Target, a bacterial DUF3237 domain-containing protein: MSESTRIRVTLRWVQILDNKEPFFKERGEFFFRARVRGDGAPQETRIPEEGTFEISDHPAWNKVTFDRVIFEGPVKDTLEIQIEGEEVDRTSANDALELYKRTFTGDPSAWLGEHSPHDEDEDPENLKDWRVCYRIERA

Starting binder, a nanobody numbered sequentially along its chain: QVQLQESGGGLVEAGGSLRLSCLGSGLTFSSLPRGWFRQAPGKEREFVASIGRTPDVQNYADSVKGRFTISRDNAKNTVYLQMSSLKPEDTAVYYCAGLLRGNKVVWGQGTQVTVSS

Predicted starting complex, target first:
Amino acid sequence: MSESTRIRVTLRWVQILDNKEPFFKERGEFFFRARVRGDGAPQETRIPEEGTFEISDHPAWNKVTFDRVIFEGPVKDTLEIQIEGEEVDRTSANDALELYKRTFTGDPSAWLGEHSPHDEDEDPENLKDWRVCYRIERA
Amino acid sequence: QVQLQESGGGLVEAGGSLRLSCLGSGLTFSSLPRGWFRQAPGKEREFVASIGRTPDVQNYADSVKGRFTISRDNAKNTVYLQMSSLKPEDTAVYYCAGLLRGNKVVWGQGTQVTVSS
């Protein structure tokens, strides 16, 4: 007899790293999209709901904490998380941040906690131009 | 000309609280990201807290997280640092900062905070 577990995924914060791209503004207008799939249809979230966040690449000002629930629902043995960010450019196509993508498999109790690909160069989920942090907890 | 002036520093016993203020003048200051830094004698200036153009964009150094709160009142062109559960290690000159275009930082003159044991 298989049981599903109800979980909640909260996107805690993002951090915009110093980007060597010649087109990145020192203060960019960003929005983010999360697509999370548990046991059922994917749930999609835009952050902020409308408009953008102005985010600087200066280390003291490059982090946005918004603690937004991006998934709440049942899971069995798989959870897929995709998080995208885009800088709005009024004169050309939007610039995209590197896609964050992770698939958890197995027992949901092993997935609980805070997830933050960062700091160490050998972390395979460490993105070149930004960082994300999210929390998985029982709902 | 953008100018920042800190106030509210002083001597306080360990475990106590202080609220620092940073009054801005000059250009439209409510549109600038703001922050607090501190420098203890013989040490490098270090980041304490930052706040974006809107109050919901905040960041804190690990050493002050849960004890200090940054806030802003844009109508008064003022940024605050509420400090609680103060420790002797918090003793420093506290500087207000504003982030200008080009990632240029404007600094206040600083206010002394001394935490006695």
């Amino acid at each position: 007899m298989s049981e599903s577990t109800r979980i909640r995924v909260t996107l805690r914060w993002v951090q915009i790293l110093d980007n060597k791209e010649p087109f990145f503004k020192e203060r960019g207008e960003f929005f983010f999209r999360a697509r999370v799939r548990g046991d059922g249809a994917p749930q999609e979230t835009r952050i902020p709901e409308e408009g953008t966040f102005e985010i600087s690449d200066h280390p003291a000002w490059n982090k946005v904490t918004f603690d937004r629930v991006i998934f709440e629902g049942p899971v069995k043995d798989t959870l897929e998380i995709q998080i995208e960010g885009e800088e709005v450019d009024r004169t050309s196509a939007n610039d995209a941040l590197e896609l964050y993508k992770r698939t958890f498999t197995g027992d949901p109790s092993a997935w609980l906690g805070e997830h933050s690909p960062h700091d160490e160069d050998e972390d395979p989920e460490n993105l070149k131009d930004w960082r994300v942090c999210y929390r998985i907890e029982r709902a | 000309q953008v100018q920042l002036q800190e106030s509210g520093g002083g001597l306080v016993e360990a475990g106590g609280s202080l609220r620092l203020s940073c009054l801005g003048s000059g250009l439209t200051f409510s549109s600038l990201p703001r922050g607090w830094f501190r420098q203890a004698p013989g040490k490098e200036r270090e980041f304490v807290a930052s706040i974006g153009r809107t109050p919901d964009v905040q960041n804190y150094a690990d050493s002050v997280k849960g004890r200090f709160t940054i806030s802003r009142d844009n109508a008064k062109n003022t940024v605050y640092l509420q400090m609680s559960s103060l420790k002797p290690e918090d003793t420093a000159v506290y500087y207000c900062a504003g982030l200008l275009r080009g990632n240029k930082v404007v600094w206040g003159q600083g206010t002394q905070v001394t935490v006695s044991s």

All structures and changes in binding are computed predictions, not measurements.

## Design 1: S50Q+I51S+A97Y

For binding to the target, S50Q+I51S+A97Y is predicted to be harmful compared with the starting nanobody, which serves as the reference until a design improves on it. In the binder's CDR2 loop, S50 hydrogen-bonds to the backbone of target A60 and rests against target W61, which I51 only grazes. A97 in CDR3 also meets that tryptophan. The edited binder cannot be placed reliably. Two larger side chains may crowd W61, but no single edit can be blamed.

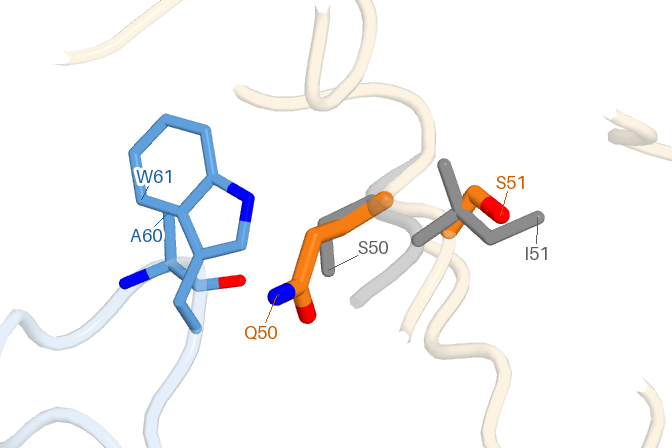
S50Q+I51S is overlaid on the reference pose near target A60 and W61, with old side chains gray, new ones orange and target residues blue. Each close-up shows one of several predicted models, with close polar atoms joined by dashes; the text follows the consensus of the predictions, so the two can differ.

## Design 2: S31N+L100F

S31N+L100F is expected to make the nanobody a looser binder than the reference. Binder S31 in CDR1 has no lasting contact, and L100 in CDR3 only brushes target R27. Both side chains grow, and no dependable binding geometry emerges. Such sparse contacts do not explain the loss, and the pair is dropped.

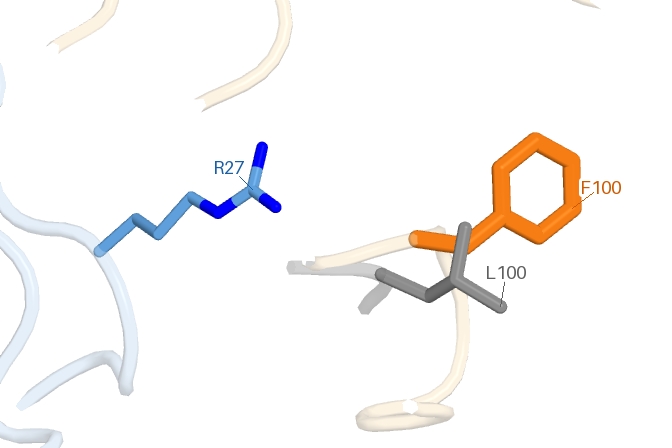
L100F is overlaid on the reference pose beside target R27.

## Design 3: S50G+D56P+G102D

Versus the reference, S50G+D56P+G102D is predicted to bind worse. Glycine removes the binder hydroxyl that bonds to target A60. Proline restricts the CDR2 backbone where D56 skims target F53 and T65, while aspartate adds a negative charge where binder G102 makes a backbone hydrogen bond to the acidic target E26. Any of these could hurt, but the new complex is too uncertain to distinguish them. None is kept.

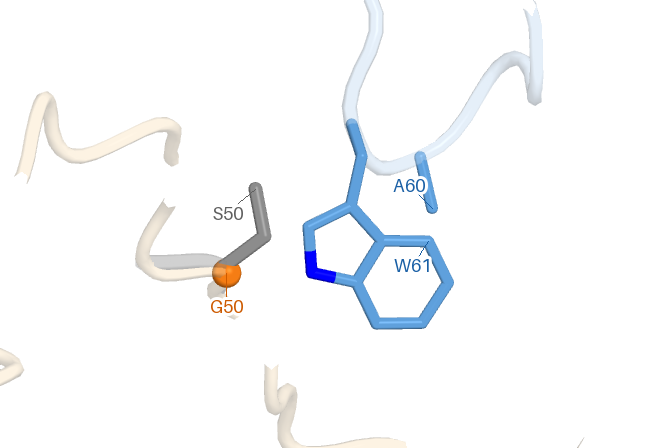
S50G is overlaid on the reference pose near target A60 and W61.

## Design 4: S31D+R53K+L100T

For binding to the target, S31D+R53K+L100T is predicted to be beneficial. In CDR2, R53 forms a salt bridge with target E54, whereas K53 simply lies against it. Binder position 31 still lacks a steady partner, and T100 touches target R27 as lightly as leucine does. These contacts offer no clear reason for the gain. All three edits pass into the new reference.

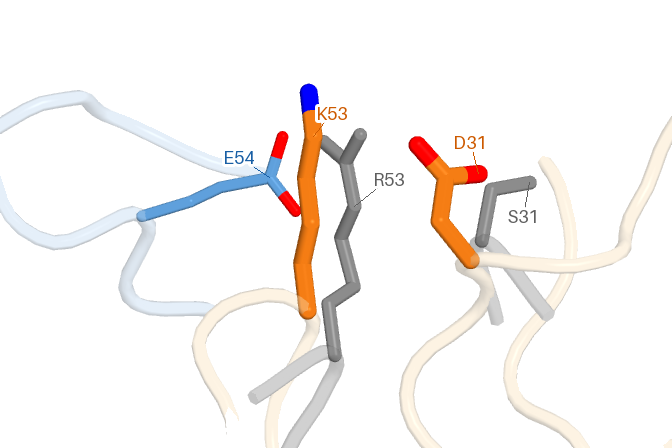
R53K+S31D is shown with target E54.

## Design 5: G102R

G102R is expected to make the nanobody a far looser binder than the reference. Binder G102 now sits at the fringe of target E26, so arginine might seem a natural partner, yet the model finds no convincing placement. One possibility is that, in this sequence background, CDR3 depends on the flexibility or small size of glycine. The reference stands.

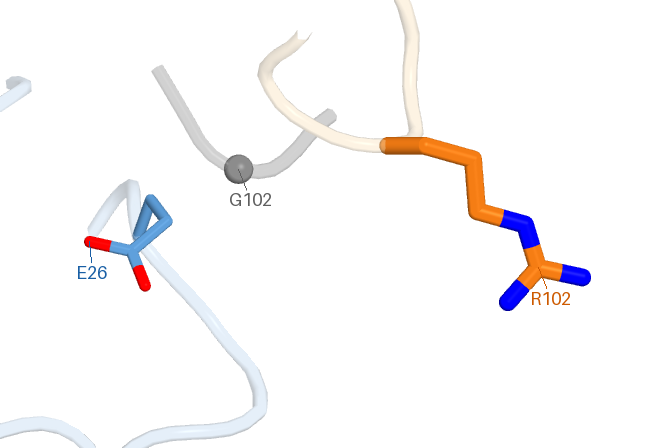
G102R is overlaid on the reference pose beside target E26.

## Design 6: G52F

Versus the reference, G52F is predicted to bind far worse. Binder G52 in CDR2 makes no steady target contact, and the phenylalanine version has no trustworthy pose. The loops as they stand may be unable to accommodate a large ring, although the contacts cannot establish this. The reference is unchanged.

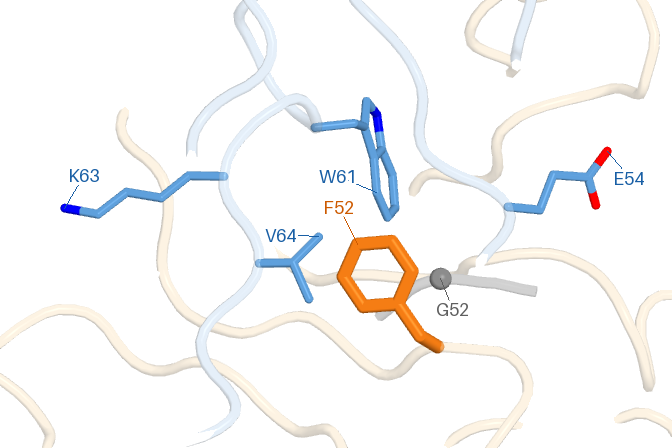
G52F is shown with target E54, W61, K63 and V64.

## Design 7: S50M

For binding to the target, S50M is predicted to be very harmful, and it is discarded. Methionine cannot reproduce the hydrogen bond from binder S50 to the backbone of target A60, and it needs more room beside target W61. No reliable complex results. Because this edit stands alone, it supports the inference that the site suits a small hydrogen-bonding side chain.

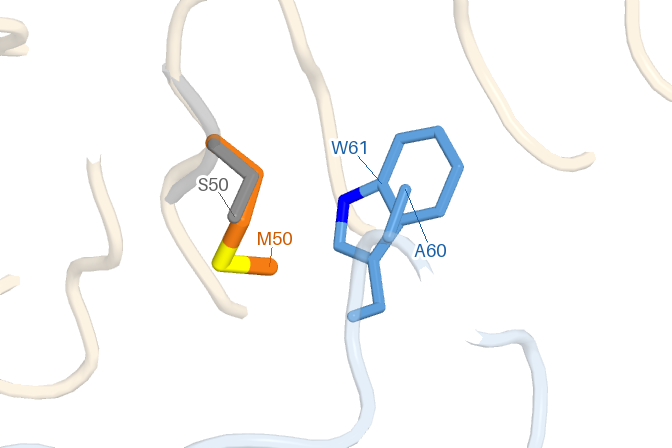
S50M is overlaid on the reference pose near target A60 and W61.

## Design 8: G102R+K104D

G102R+K104D is expected to loosen binding greatly relative to the reference. Binder G102 lightly touches target E26, while K104, also in CDR3, has no regular partner. Aspartate more than offsets the positive charge that arginine adds, but the binder still cannot be positioned with confidence. Excess positive charge alone therefore seems a poor explanation for design 5. The pair is set aside.

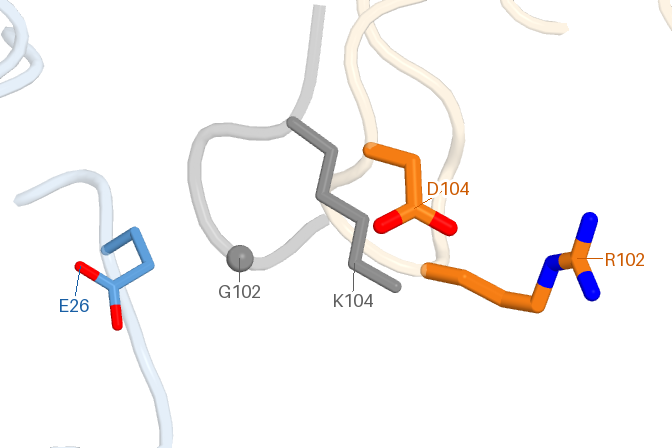
G102R+K104D is overlaid on the reference pose beside target E26.

## Design 9: S50Y+T100V

Versus the reference, S50Y+T100V is predicted to bind far worse, and neither edit is kept. Valine is close in size to binder T100, which only skims target R27. Tyrosine retains a hydroxyl, but carries it on a long ring, probably too far out to replace serine's bond to target A60. The pose is unresolved, though design 7 makes position 50 the likelier cause.

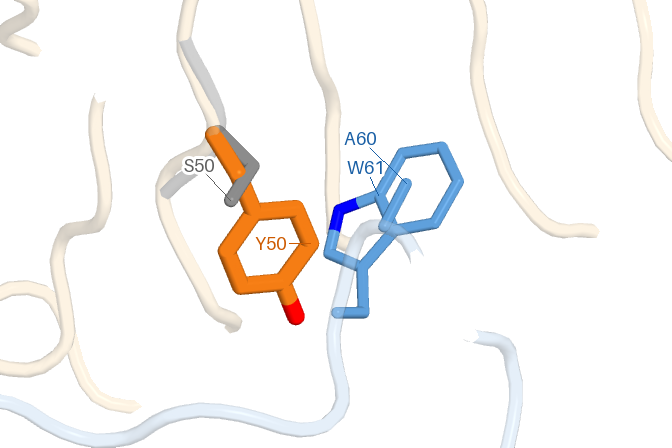
S50Y is overlaid on the reference pose near target A60 and W61.

## Design 10: L32W+R34Y+G52F+G102R

For binding to the target, L32W+R34Y+G52F+G102R is predicted to be beneficial, and this design becomes the reference. Binder F52 lies against target W61 and V64, supplying nonpolar contact that glycine lacks. In CDR1, W32 remains marginal to target R27, and Y34 preserves the backbone hydrogen bond to target W61. Binder R102 only brushes target K25 and E26.

Elsewhere, target R27 gains backbone hydrogen bonds from binder D31 and T100 and packing from L99, while binder N103 loses its packing against target H58. G52F and G102R are each strongly unfavorable alone, so their effects depend on the surrounding sequence. The CDR1 edits may let the loops settle differently, but the credit belongs to the combination.

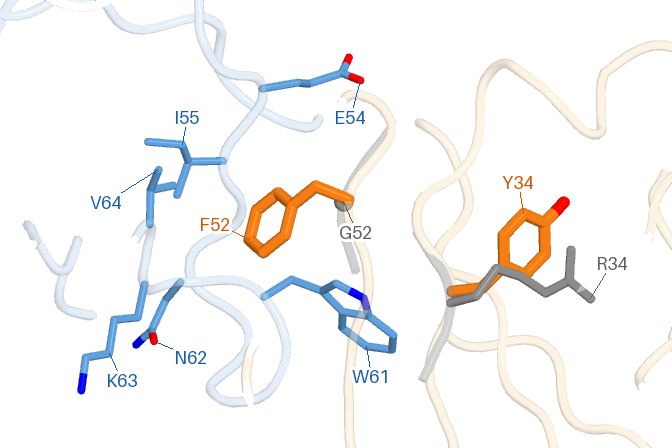
G52F+R34Y is shown with target E54, I55, W61, N62, K63 and V64.

## Design 11: V57L

V57L is expected to make the nanobody a tighter binder than the reference. In CDR2, V57 rests against target V64, whereas L57 reaches target F53. Leucine keeps the position hydrophobic and adds one carbon, so the gain plausibly comes from extending to that aromatic ring. The edit joins the reference.

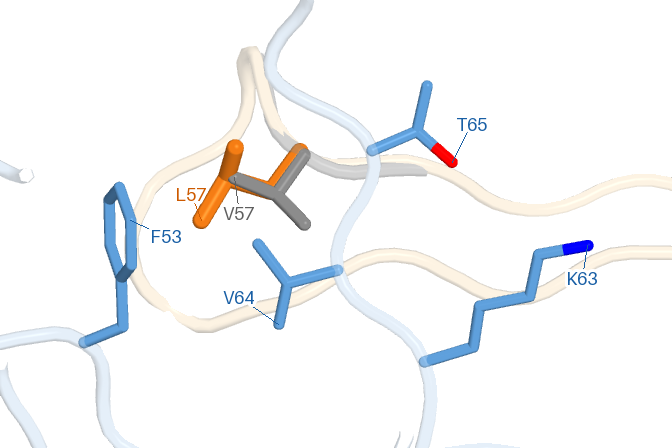
V57L is shown with target F53, K63, V64 and T65.

## Design 12: F52W

Versus the reference, F52W is predicted to bind far worse. The larger ring keeps contact with target W61 but leaves V64 for target E54, I55 and S56. Meanwhile, target E54 loses both its packing with binder K53 and its salt bridge with binder R101. Tryptophan appears to gain its contacts at the expense of more useful ones, and phenylalanine stays.

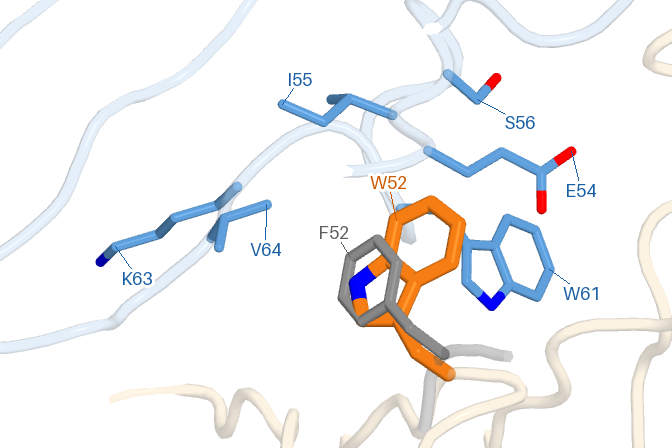
F52W is shown with target E54, I55, S56, W61, K63 and V64.

## Design 13: Y34P

For binding to the target, Y34P is predicted to be very harmful. The backbone hydrogen bond from this position to target W61 survives, and binder V105 gains contact with that tryptophan. However, the bond between the backbones of binder R101 and target R27 disappears. Replacing an aromatic residue with a rigid proline in CDR1 may shift CDR3 indirectly. Tyrosine is retained.

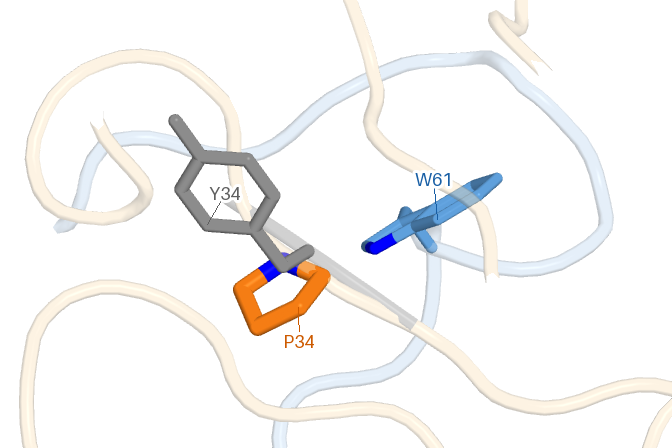
Y34P is shown with target W61.

## Design 14: T54N+K104E

T54N+K104E is expected to tighten binding relative to the reference. Neither binder position, 54 in CDR2 or 104 in CDR3, holds a steady target contact before or after, and binder K53 loses its packing against target E54. The contacts thus leave the gain unexplained, although an effect on loop shape or overall charge is possible. Both edits enter the reference.

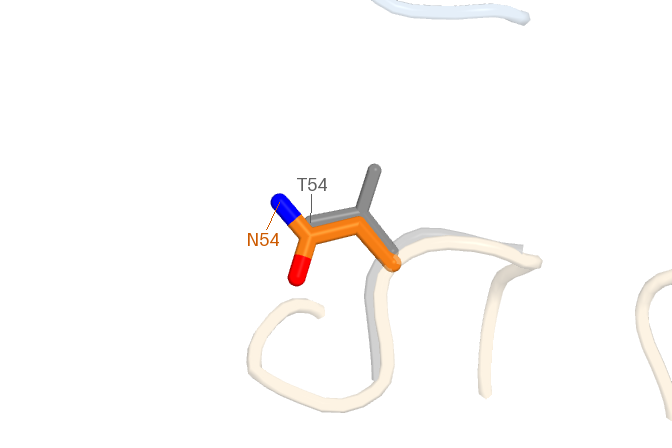
T54N is shown with no target residue near enough to be drawn.

## Design 15: G35D+F52L+L99I

Versus the reference, G35D+F52L+L99I is predicted to bind far worse. All three binder positions border target W61: G35 grazes it, F52 spans it and target V64, and L99 in CDR3 nestles among target R27, H58 and W61 while bonding to R27 through the backbone. Adding a charge, removing a ring and moving a side-chain branch could each disturb this cluster. With no reliable pose, their effects cannot be separated, and all are dropped.

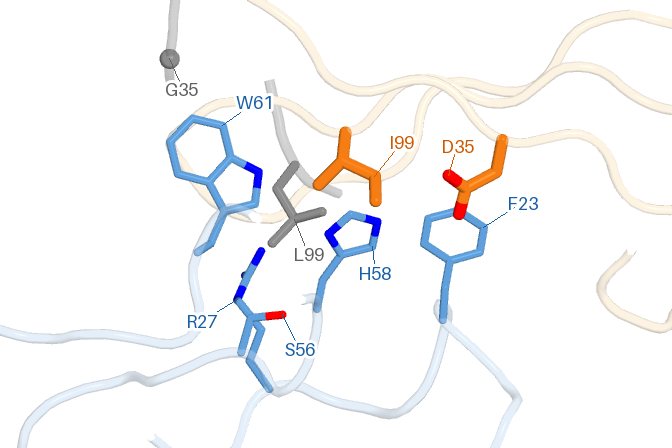
L99I+G35D is shown with target F23, R27, S56, H58 and W61.

## Design 16: P33F+L57K+L99F

For binding to the target, P33F+L57K+L99F is predicted to be very harmful. Binder P33 in CDR1 and L99 both fit against target R27 and W61, where two phenylalanines may be too bulky. Lysine introduces a charge where binder L57 now meets the nonpolar target F53 and V64. These explanations are tentative because the new complex is poorly defined. The reference holds.

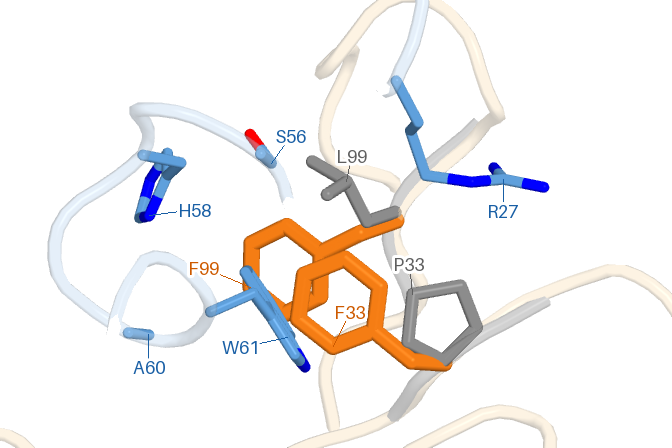
L99F+P33F is overlaid on the reference pose near target R27, S56, H58, A60 and W61.

## Design 17: F52L

F52L is expected to make the nanobody a looser binder than the reference. Leucine still meets target W61 but no longer reaches V64. Binder A97 and V105 gain contact with W61 as S50 loses it, and target R27 loses both its packing with binder L99 and its backbone bond with R101. Together with design 12, this suggests that the site needs phenylalanine's shape as well as its hydrophobicity. F52 remains.

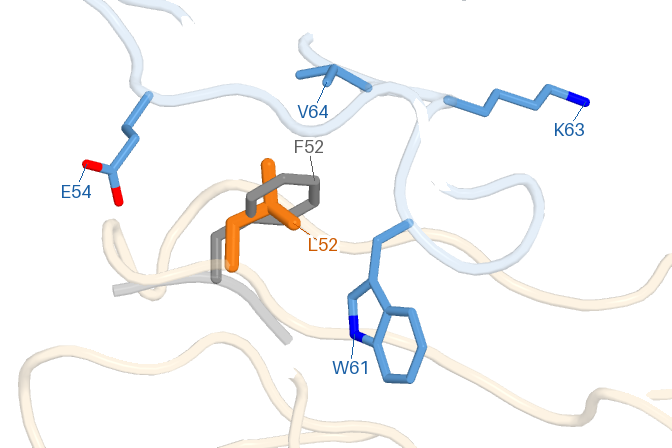
F52L is shown with target E54, W61, K63 and V64.

## Design 18: L99F+N103H

Versus the reference, L99F+N103H is predicted to bind far worse. Binder F99 keeps leucine's packing partners and adds target S56, but gives up the backbone hydrogen bond to target R27. Binder H103 still lies against target E26, without asparagine's hydrogen bonds to target S56 and the K25 backbone.

Binder T100 and R101 also lose their backbone bonds to target R27, although W32 gains packing there, and binder K65 approaches the like-charged target K63. The added packing apparently cannot make up for the lost CDR3 hydrogen bonds. Neither edit is tested alone, and neither is kept.

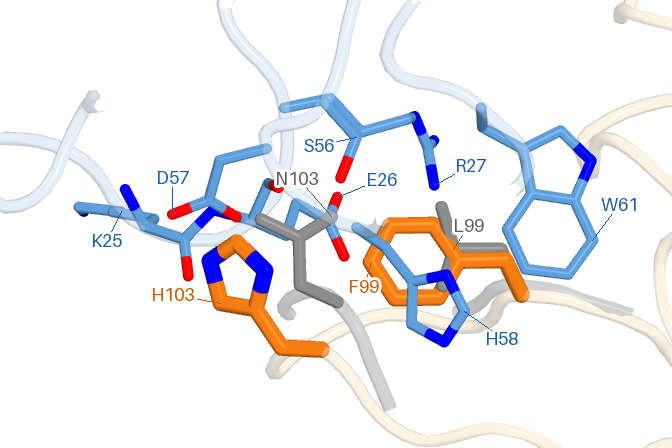
L99F+N103H is shown with target K25, E26, R27, S56, D57, H58 and W61.

## The final design

The best overall is design 14, which carries S31D+L32W+R34Y+G52F+R53K+T54N+V57L+L100T+G102R+K104E. It is predicted to bind far better than the starting nanobody, with moderate confidence in the modelled interface.

Final sequence: QVQLQESGGGLVEAGGSLRLSCLGSGLTFSDWPYGWFRQAPGKEREFVASIFKNPDLQNYADSVKGRFTISRDNAKNTVYLQMSSLKPEDTAVYYCAGLTRRNEVVWGQGTQVTVSS

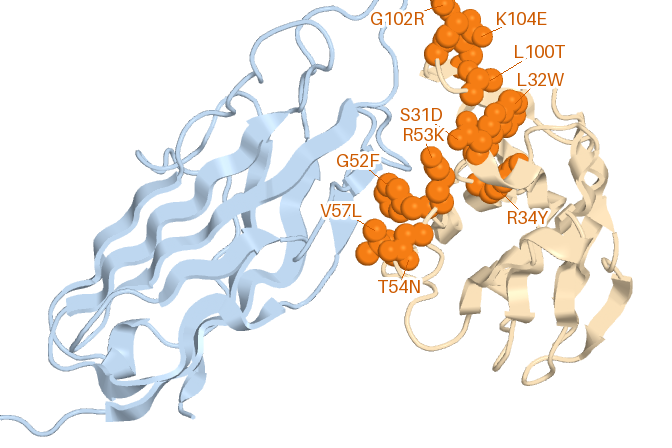
The final complex is shown with the target pale blue, the binder pale orange and side chains that differ from the start as orange spheres.

## What this target wants from a binder

The predictions favor a binder that surrounds target W61 with closely fitted side chains: P33, framework F37, S50, F52 and L99, backed by a backbone hydrogen bond from Y34. Binder position 50 does best as serine, small and able to bond to the backbone of target A60, a residue that framework F47 also contacts. Position 52 prefers phenylalanine to leucine or tryptophan, though the ring is favorable only alongside its companion edits. Leucine at binder position 57 extends the nonpolar surface to target F53 and V64.

The favored polar contacts center on target R27, held by backbone hydrogen bonds from binder D31, L99, T100 and R101. The small amide of binder N103 suits the site beside target K25 and S56. Positive side chains at binder positions 53 and 101 pair with target E54, and R101 also pairs with target E26.

The predictions disfavor replacing binder S50, placing proline at position 34, and combinations that alter L99 or add bulk at the cost of CDR3 hydrogen bonds. They also argue against judging an edit outside its context, since one that is harmful alone can belong to a better combination.